Client: The target is a DUF2795 domain-containing protein from Cupriavidus: MTTRTKQDHGTRSQAGEQGGKSGGGEDTGMPNPIELQRALKGVDYPASRDQLLDKAREAGADASITEALEGIPDREYEDPAQVSEAVAHKR

The starting minibinder is: MSAEEIVEEAAEIIREYGSDEEADDFLEGAQIILRRAEGGEDYRERIRNLIEFVGLYVEAVLRRS

Consultant: All structures and outcomes here are computed predictions, not measurements.

Client: What happens with binder mutations Val7 to Ile and Phe53 to Trp?

Consultant: The pair ranks higher and becomes the incumbent, the design that further mutations build on. On helix 3, Phe53 rests against target Ala81, while the larger Trp also reaches target Gln37 and Pro80. That may help, though it is not separated from the helix 1 change at position 7, which makes no lasting target contact.

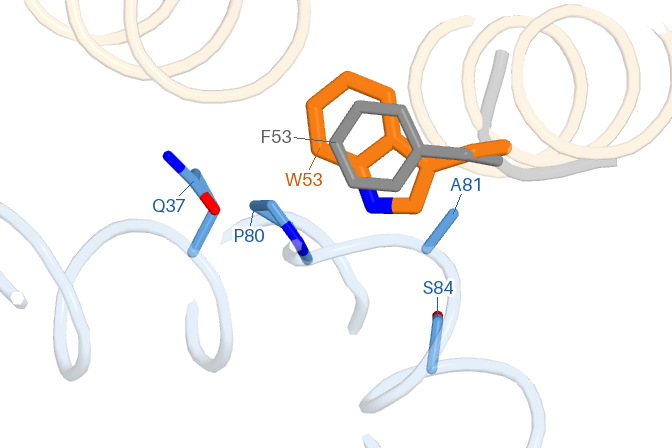
Phe53 to Trp, with the old side chain gray, the new orange, and target Gln37, Pro80, Ala81 and Ser84 blue. These views use one predicted model apiece and draw its polar contacts as dashes; the discussion ignores those that don't recur across predictions.

Client: And Ile32 to Trp with Arg63 to Lys?

Consultant: They are strongly disfavored by the calculation. On helix 2, Ile32 fits against target Tyr45, Asp79 and Pro80; Trp keeps only Tyr45. Neither side chain at 63 engages the target, so bulk at 32 is the likelier cause.

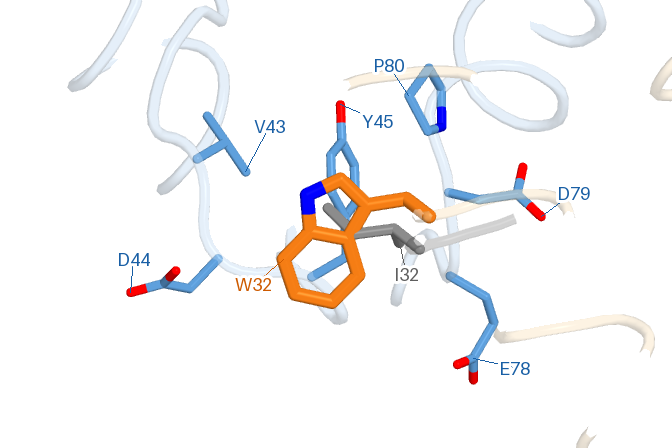
Ile32 to Trp beside target Tyr45, Asp79 and Pro80.

Client: What about Asn49 to Ala and Tyr57 to Phe?

Consultant: The ranking hardly moves, so the incumbent stays. Both sit on helix 3. Position 49 only grazes target Ala81 either way, and Phe57 preserves the packing against target Pro33, Ile34 and Gln37, suggesting the ring matters more than its hydroxyl.

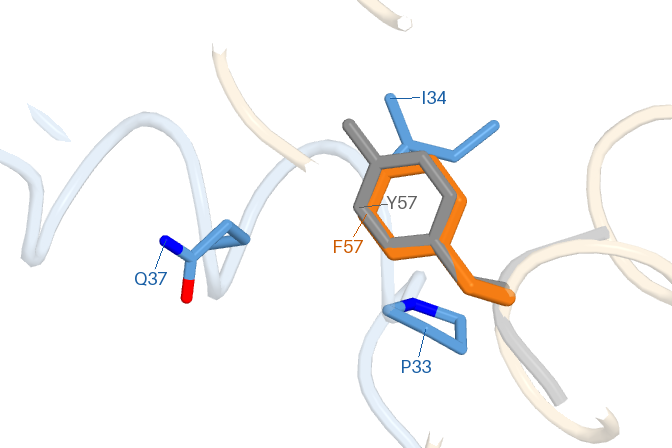
Tyr57 to Phe beside target Pro33, Ile34 and Gln37.

Client: Ile32 to Phe?

Consultant: It ranks far lower. The ring loses target Pro80, binder Glu28 releases target Lys41 and Gly42, and binder Arg36 loses its hydrogen bond to target Tyr45. An aromatic here seems to unsettle its neighbors.

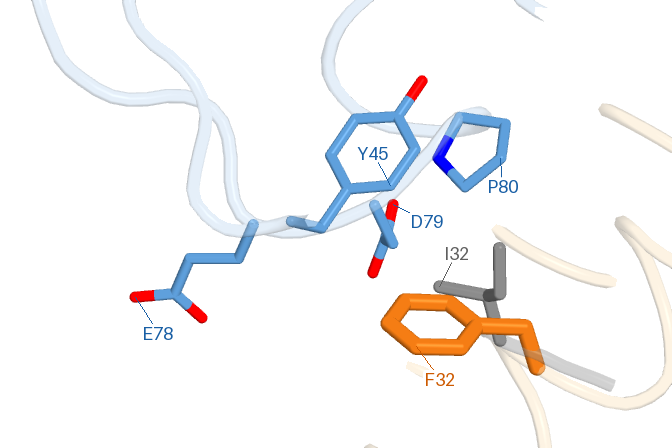
Ile32 to Phe near target Tyr45, Asp79 and Pro80.

Client: How does Leu56 to Asn fare?

Consultant: It is predicted to bind more weakly. This helix 3 position skims the target, at Pro33 and Ser84 before and Met30 and Pro33 after, which explains little. Elsewhere, binder Arg36 trades its hydrogen bonds to the target backbone for a salt bridge with target Glu78.

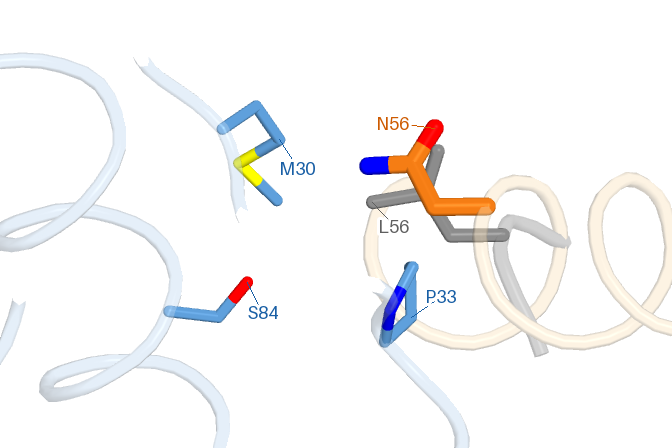
Leu56 to Asn near target Met30, Pro33 and Ser84.

Client: What of a step combining Arg36 to Tyr, Trp53 to Phe and Ala60 to Val?

Consultant: That is computed to be very unfavorable. Arg36, on helix 2, hydrogen-bonds to the backbone of target Tyr45 and Glu78, whereas Tyr finds no lasting partner. Positions 53 and 60 keep their contacts, though binder Val61 leaves target Ile34. Losing Arg is a plausible cause, but is not isolated.

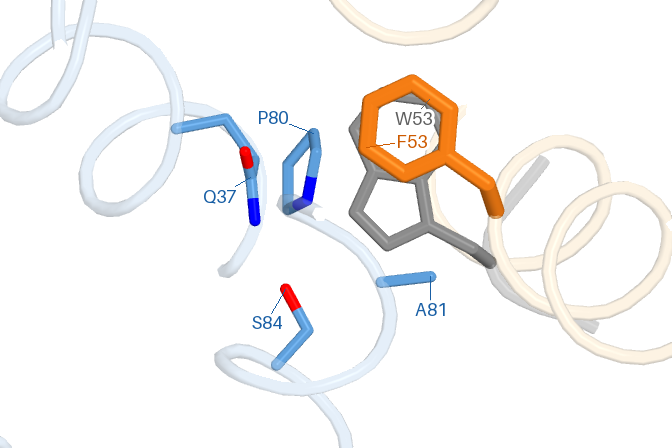
Trp53 to Phe beside target Gln37, Pro80 and Ala81.

Client: Asp25 to Ile?

Consultant: The calculation disfavors it. On helix 2, Asp25 forms a salt bridge with target Lys41 and a backbone hydrogen bond to target Gln37. Ile instead lies against target Gln37 and Arg38, apparently a poor exchange on this polar patch.

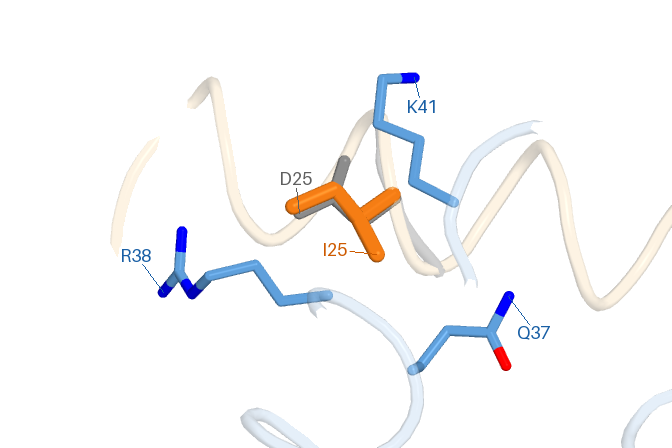
Asp25 to Ile among target Gln37, Arg38 and Lys41.

Client: And Ile33 to Asn?

Consultant: It ranks far lower, and no reliable bound arrangement emerges. Ile33, on helix 2, covers target Asp79, Pro80 and Ala81. A polar amide probably cannot replace that hydrophobic packing.

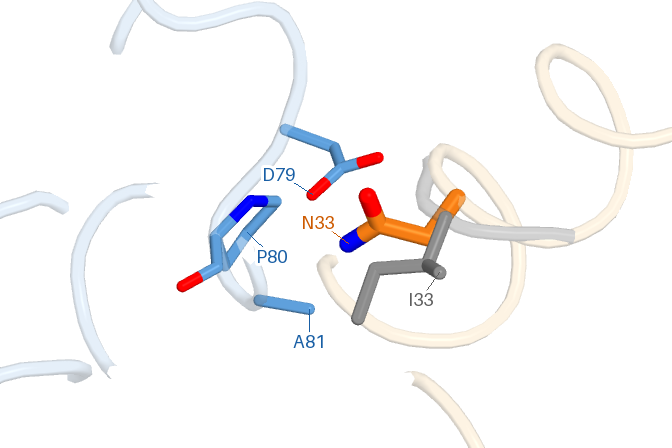
Ile33 to Asn, overlaid on the incumbent's pose, near target Asp79, Pro80 and Ala81.

Client: What does Ala60 to Lys do?

Consultant: Predicted binding is much weaker, and the binder cannot be placed with confidence. Ala60, on helix 3, nestles against target Pro33 and Ile34, a nonpolar spot that likely suits neither Lys's length nor its charge.

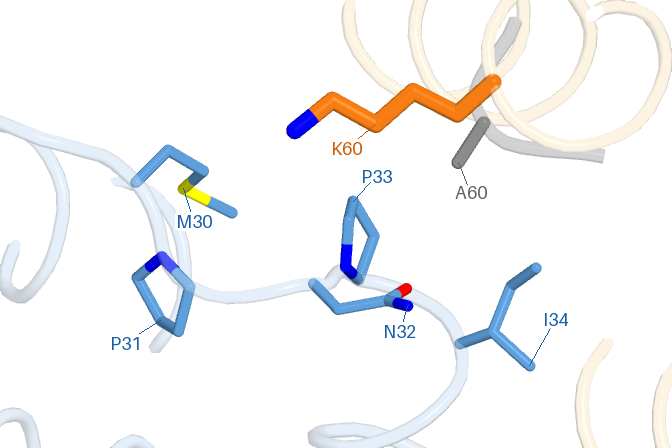
Ala60 to Lys, overlaid on the incumbent's pose, near target Asn32, Pro33 and Ile34.

Client: Arg36 to Tyr, Tyr57 to Phe and Val61 to Asp together?

Consultant: This step is heavily disfavored, leaving the pose uncertain. It removes Arg36's hydrogen-bonding group and puts a charge where Val61, on helix 3, meets target Ile34. Either could hurt, while Phe57 appears tolerated in its earlier pairing.

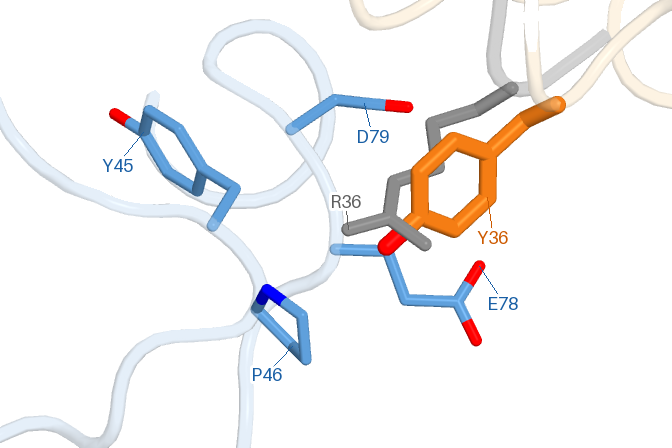
Arg36 to Tyr, overlaid on the incumbent's pose, near target Tyr45 and Glu78.

Client: How about Asp25 to Tyr with Arg36 to Leu?

Consultant: The design ranks far lower, with no dependable pose. Tyr cannot form Asp25's salt bridge to target Lys41, and Leu's side chain cannot hydrogen-bond to the target backbone. Their separate costs are unknown.

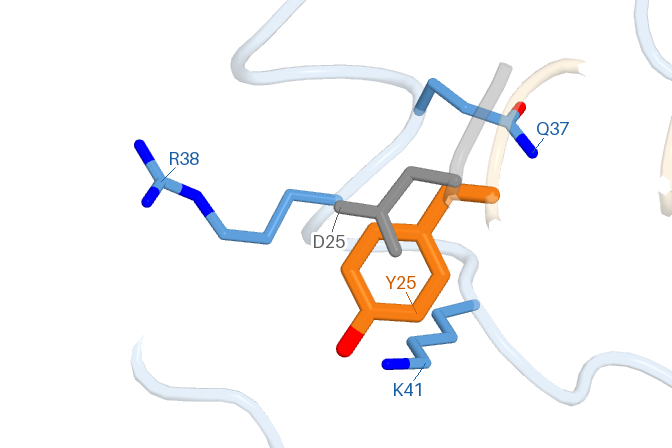
Asp25 to Tyr, overlaid on the incumbent's pose, near target Gln37, Arg38 and Lys41.

Client: Asp25 to Asn and Tyr57 to Trp?

Consultant: Together they are computed to be unfavorable. Neutral Asn25 replaces the salt bridge to target Lys41 with a hydrogen bond and loses the bond to target Gln37. Trp57 keeps target Ile34 and Gln37 but misses Pro33. Both changes may contribute.

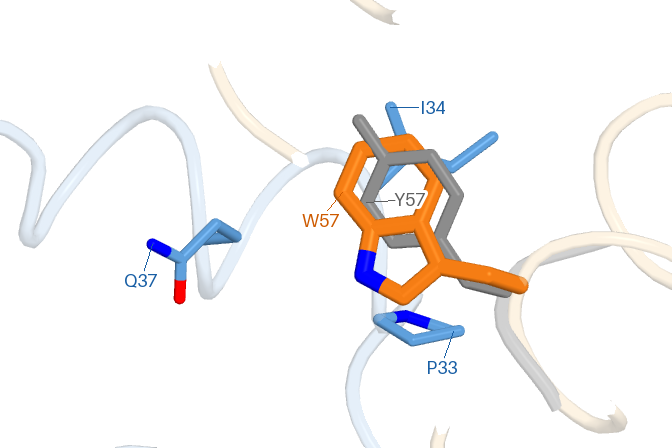
Tyr57 to Trp near target Pro33, Ile34 and Gln37, with the old binder overlaid on the new pose.

Client: What about Gly29 to Ala, Ile32 to Thr and Asn49 to Ala?

Consultant: This design is predicted to bind more tightly and becomes the incumbent. On helix 2, Gly29 scarcely reaches target Gln37 and Pro80, while Ala's methyl settles against both; Ala also generally stabilizes helices. The smaller Thr32 keeps target Tyr45 and Pro80 but drops Asp79, and Ala49 stays peripheral. Binder Arg36 gains packing with target Tyr45 and a salt bridge to Glu78, while binder Trp53 gives up target Gln37 and Pro80. No single mutation can take the credit.

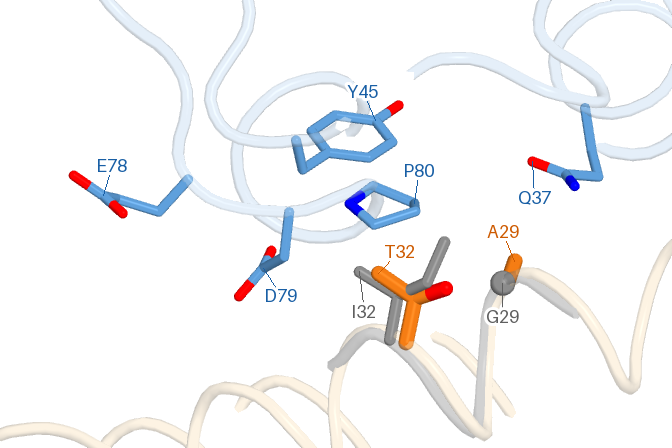
Ile32 to Thr and Gly29 to Ala near target Gln37, Tyr45 and Pro80.

Client: And Thr32 to Ile with Tyr57 to Phe?

Consultant: They rank lower than the new incumbent. Ile32 regains target Asp79, but binder Arg36 lets go of target Tyr45, and Phe57 loses target Pro33. This hints that Thr better accommodates Arg36, though the effects are not separated.

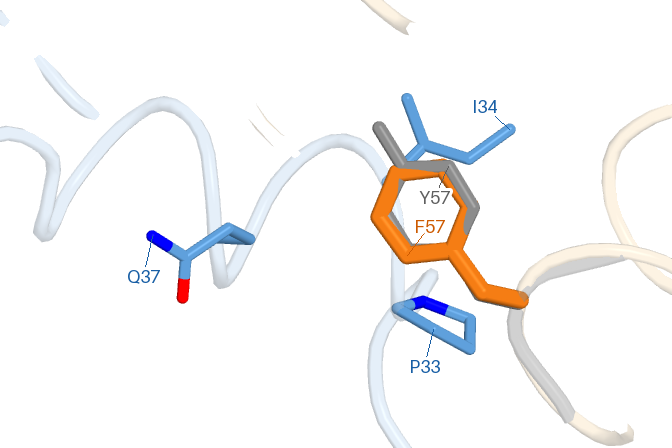
Tyr57 to Phe against target Pro33, Ile34 and Gln37.

Client: Trp53 to Phe alone?

Consultant: It ranks about level, so Trp stays. Either ring contacts just target Ala81. With binder Ala29 now against target Gln37 and Pro80, the larger ring may be unnecessary.

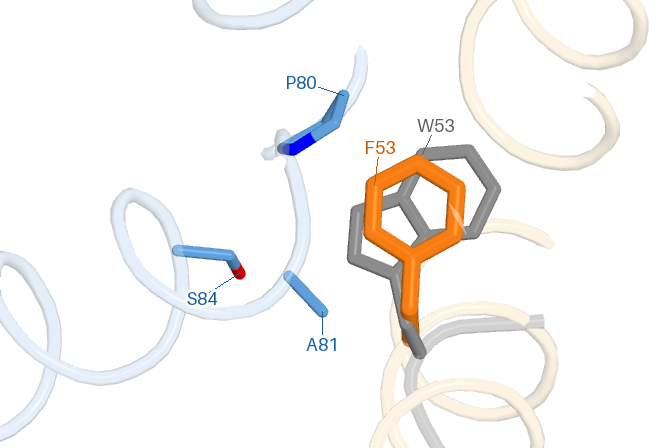
Trp53 to Phe near target Pro80, Ala81 and Ser84.

Client: Ile33 to Lys plus Tyr57 to Glu?

Consultant: The calculation strongly disfavors them. The binder adopts a different pose, with position 33 off the target's Pro80 patch and position 57 off its Ile34 patch. Charges seem ill suited to these largely nonpolar contacts.

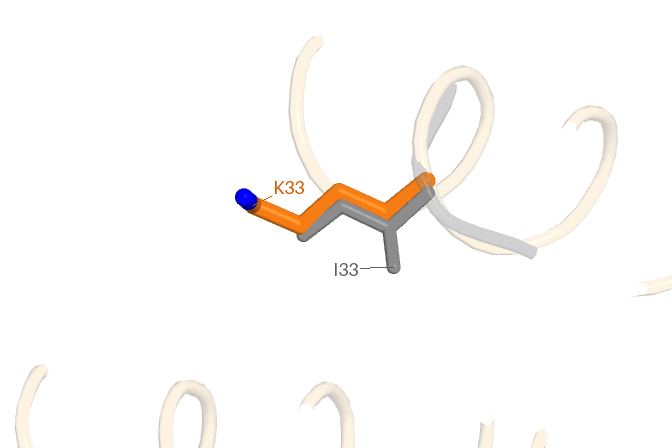
Ile33 to Lys, with the old binder overlaid on the new pose and no target residue close enough to draw.

Client: How does Glu52 to Arg fare?

Consultant: It is favored by the calculation and is kept. On helix 3, Glu52 sits near the like charge of target Glu85. Arg forms a salt bridge there, presumably turning repulsion into attraction.

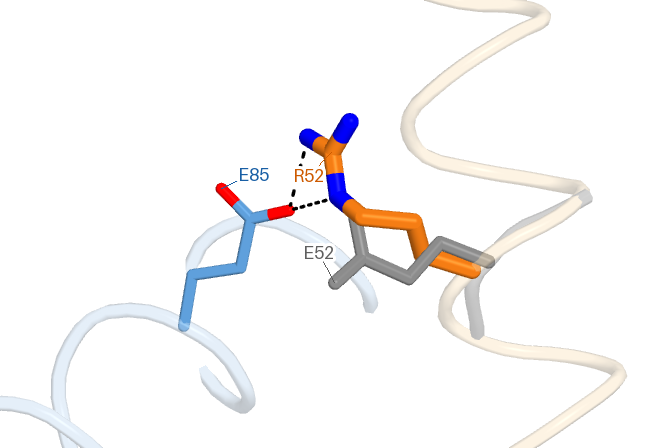
Glu52 to Arg beside target Glu85.

Client: Which design ranks highest overall?

Consultant: This incumbent, which ranks far above the start. It carries Val7 to Ile, Gly29 to Ala, Ile32 to Thr, Asn49 to Ala, Glu52 to Arg and Phe53 to Trp: MSAEEIIEEAAEIIREYGSDEEADDFLEAAQTILRRAEGGEDYRERIRALIRWVGLYVEAVLRRS

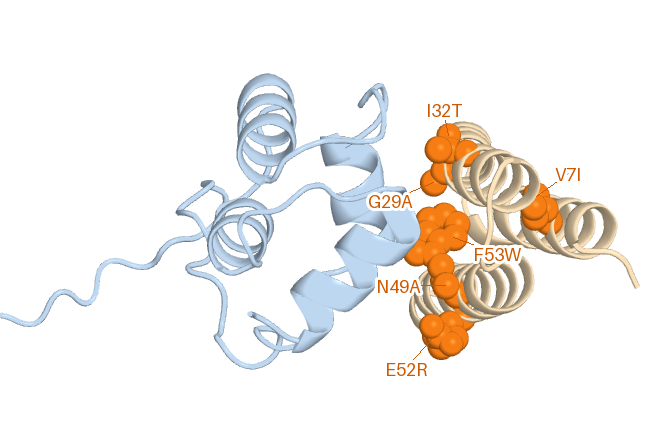
The final complex, with the target pale blue, the binder pale orange and mutated side chains as orange spheres.

Client: What does this target want from a binder?

Consultant: The predictions favor snug, mostly nonpolar packing from helices 2 and 3. Binder Ala29, Thr32, Ile33 and either Trp or Phe at 53 cover the target's Pro80 and Ala81 patch. Binder Tyr57, a small Ala60 and Val61 cover its Pro33 and Ile34 patch.

Around these, they favor complementary polar groups: binder Arg36 for target Glu78 and the Tyr45 backbone, binder Arg52 for target Glu85, and binder Asp25 near target Gln37 and Lys41, although binder Glu21 supplies the Lys41 salt bridge in the final design.

They disfavor aromatics at binder position 32, Asn at 33 or 56, Lys at 60 and Ile at 25. Replacing Arg36 or putting charges at 33, 57 or 61 also looks unfavorable, though that evidence comes only from combined mutations.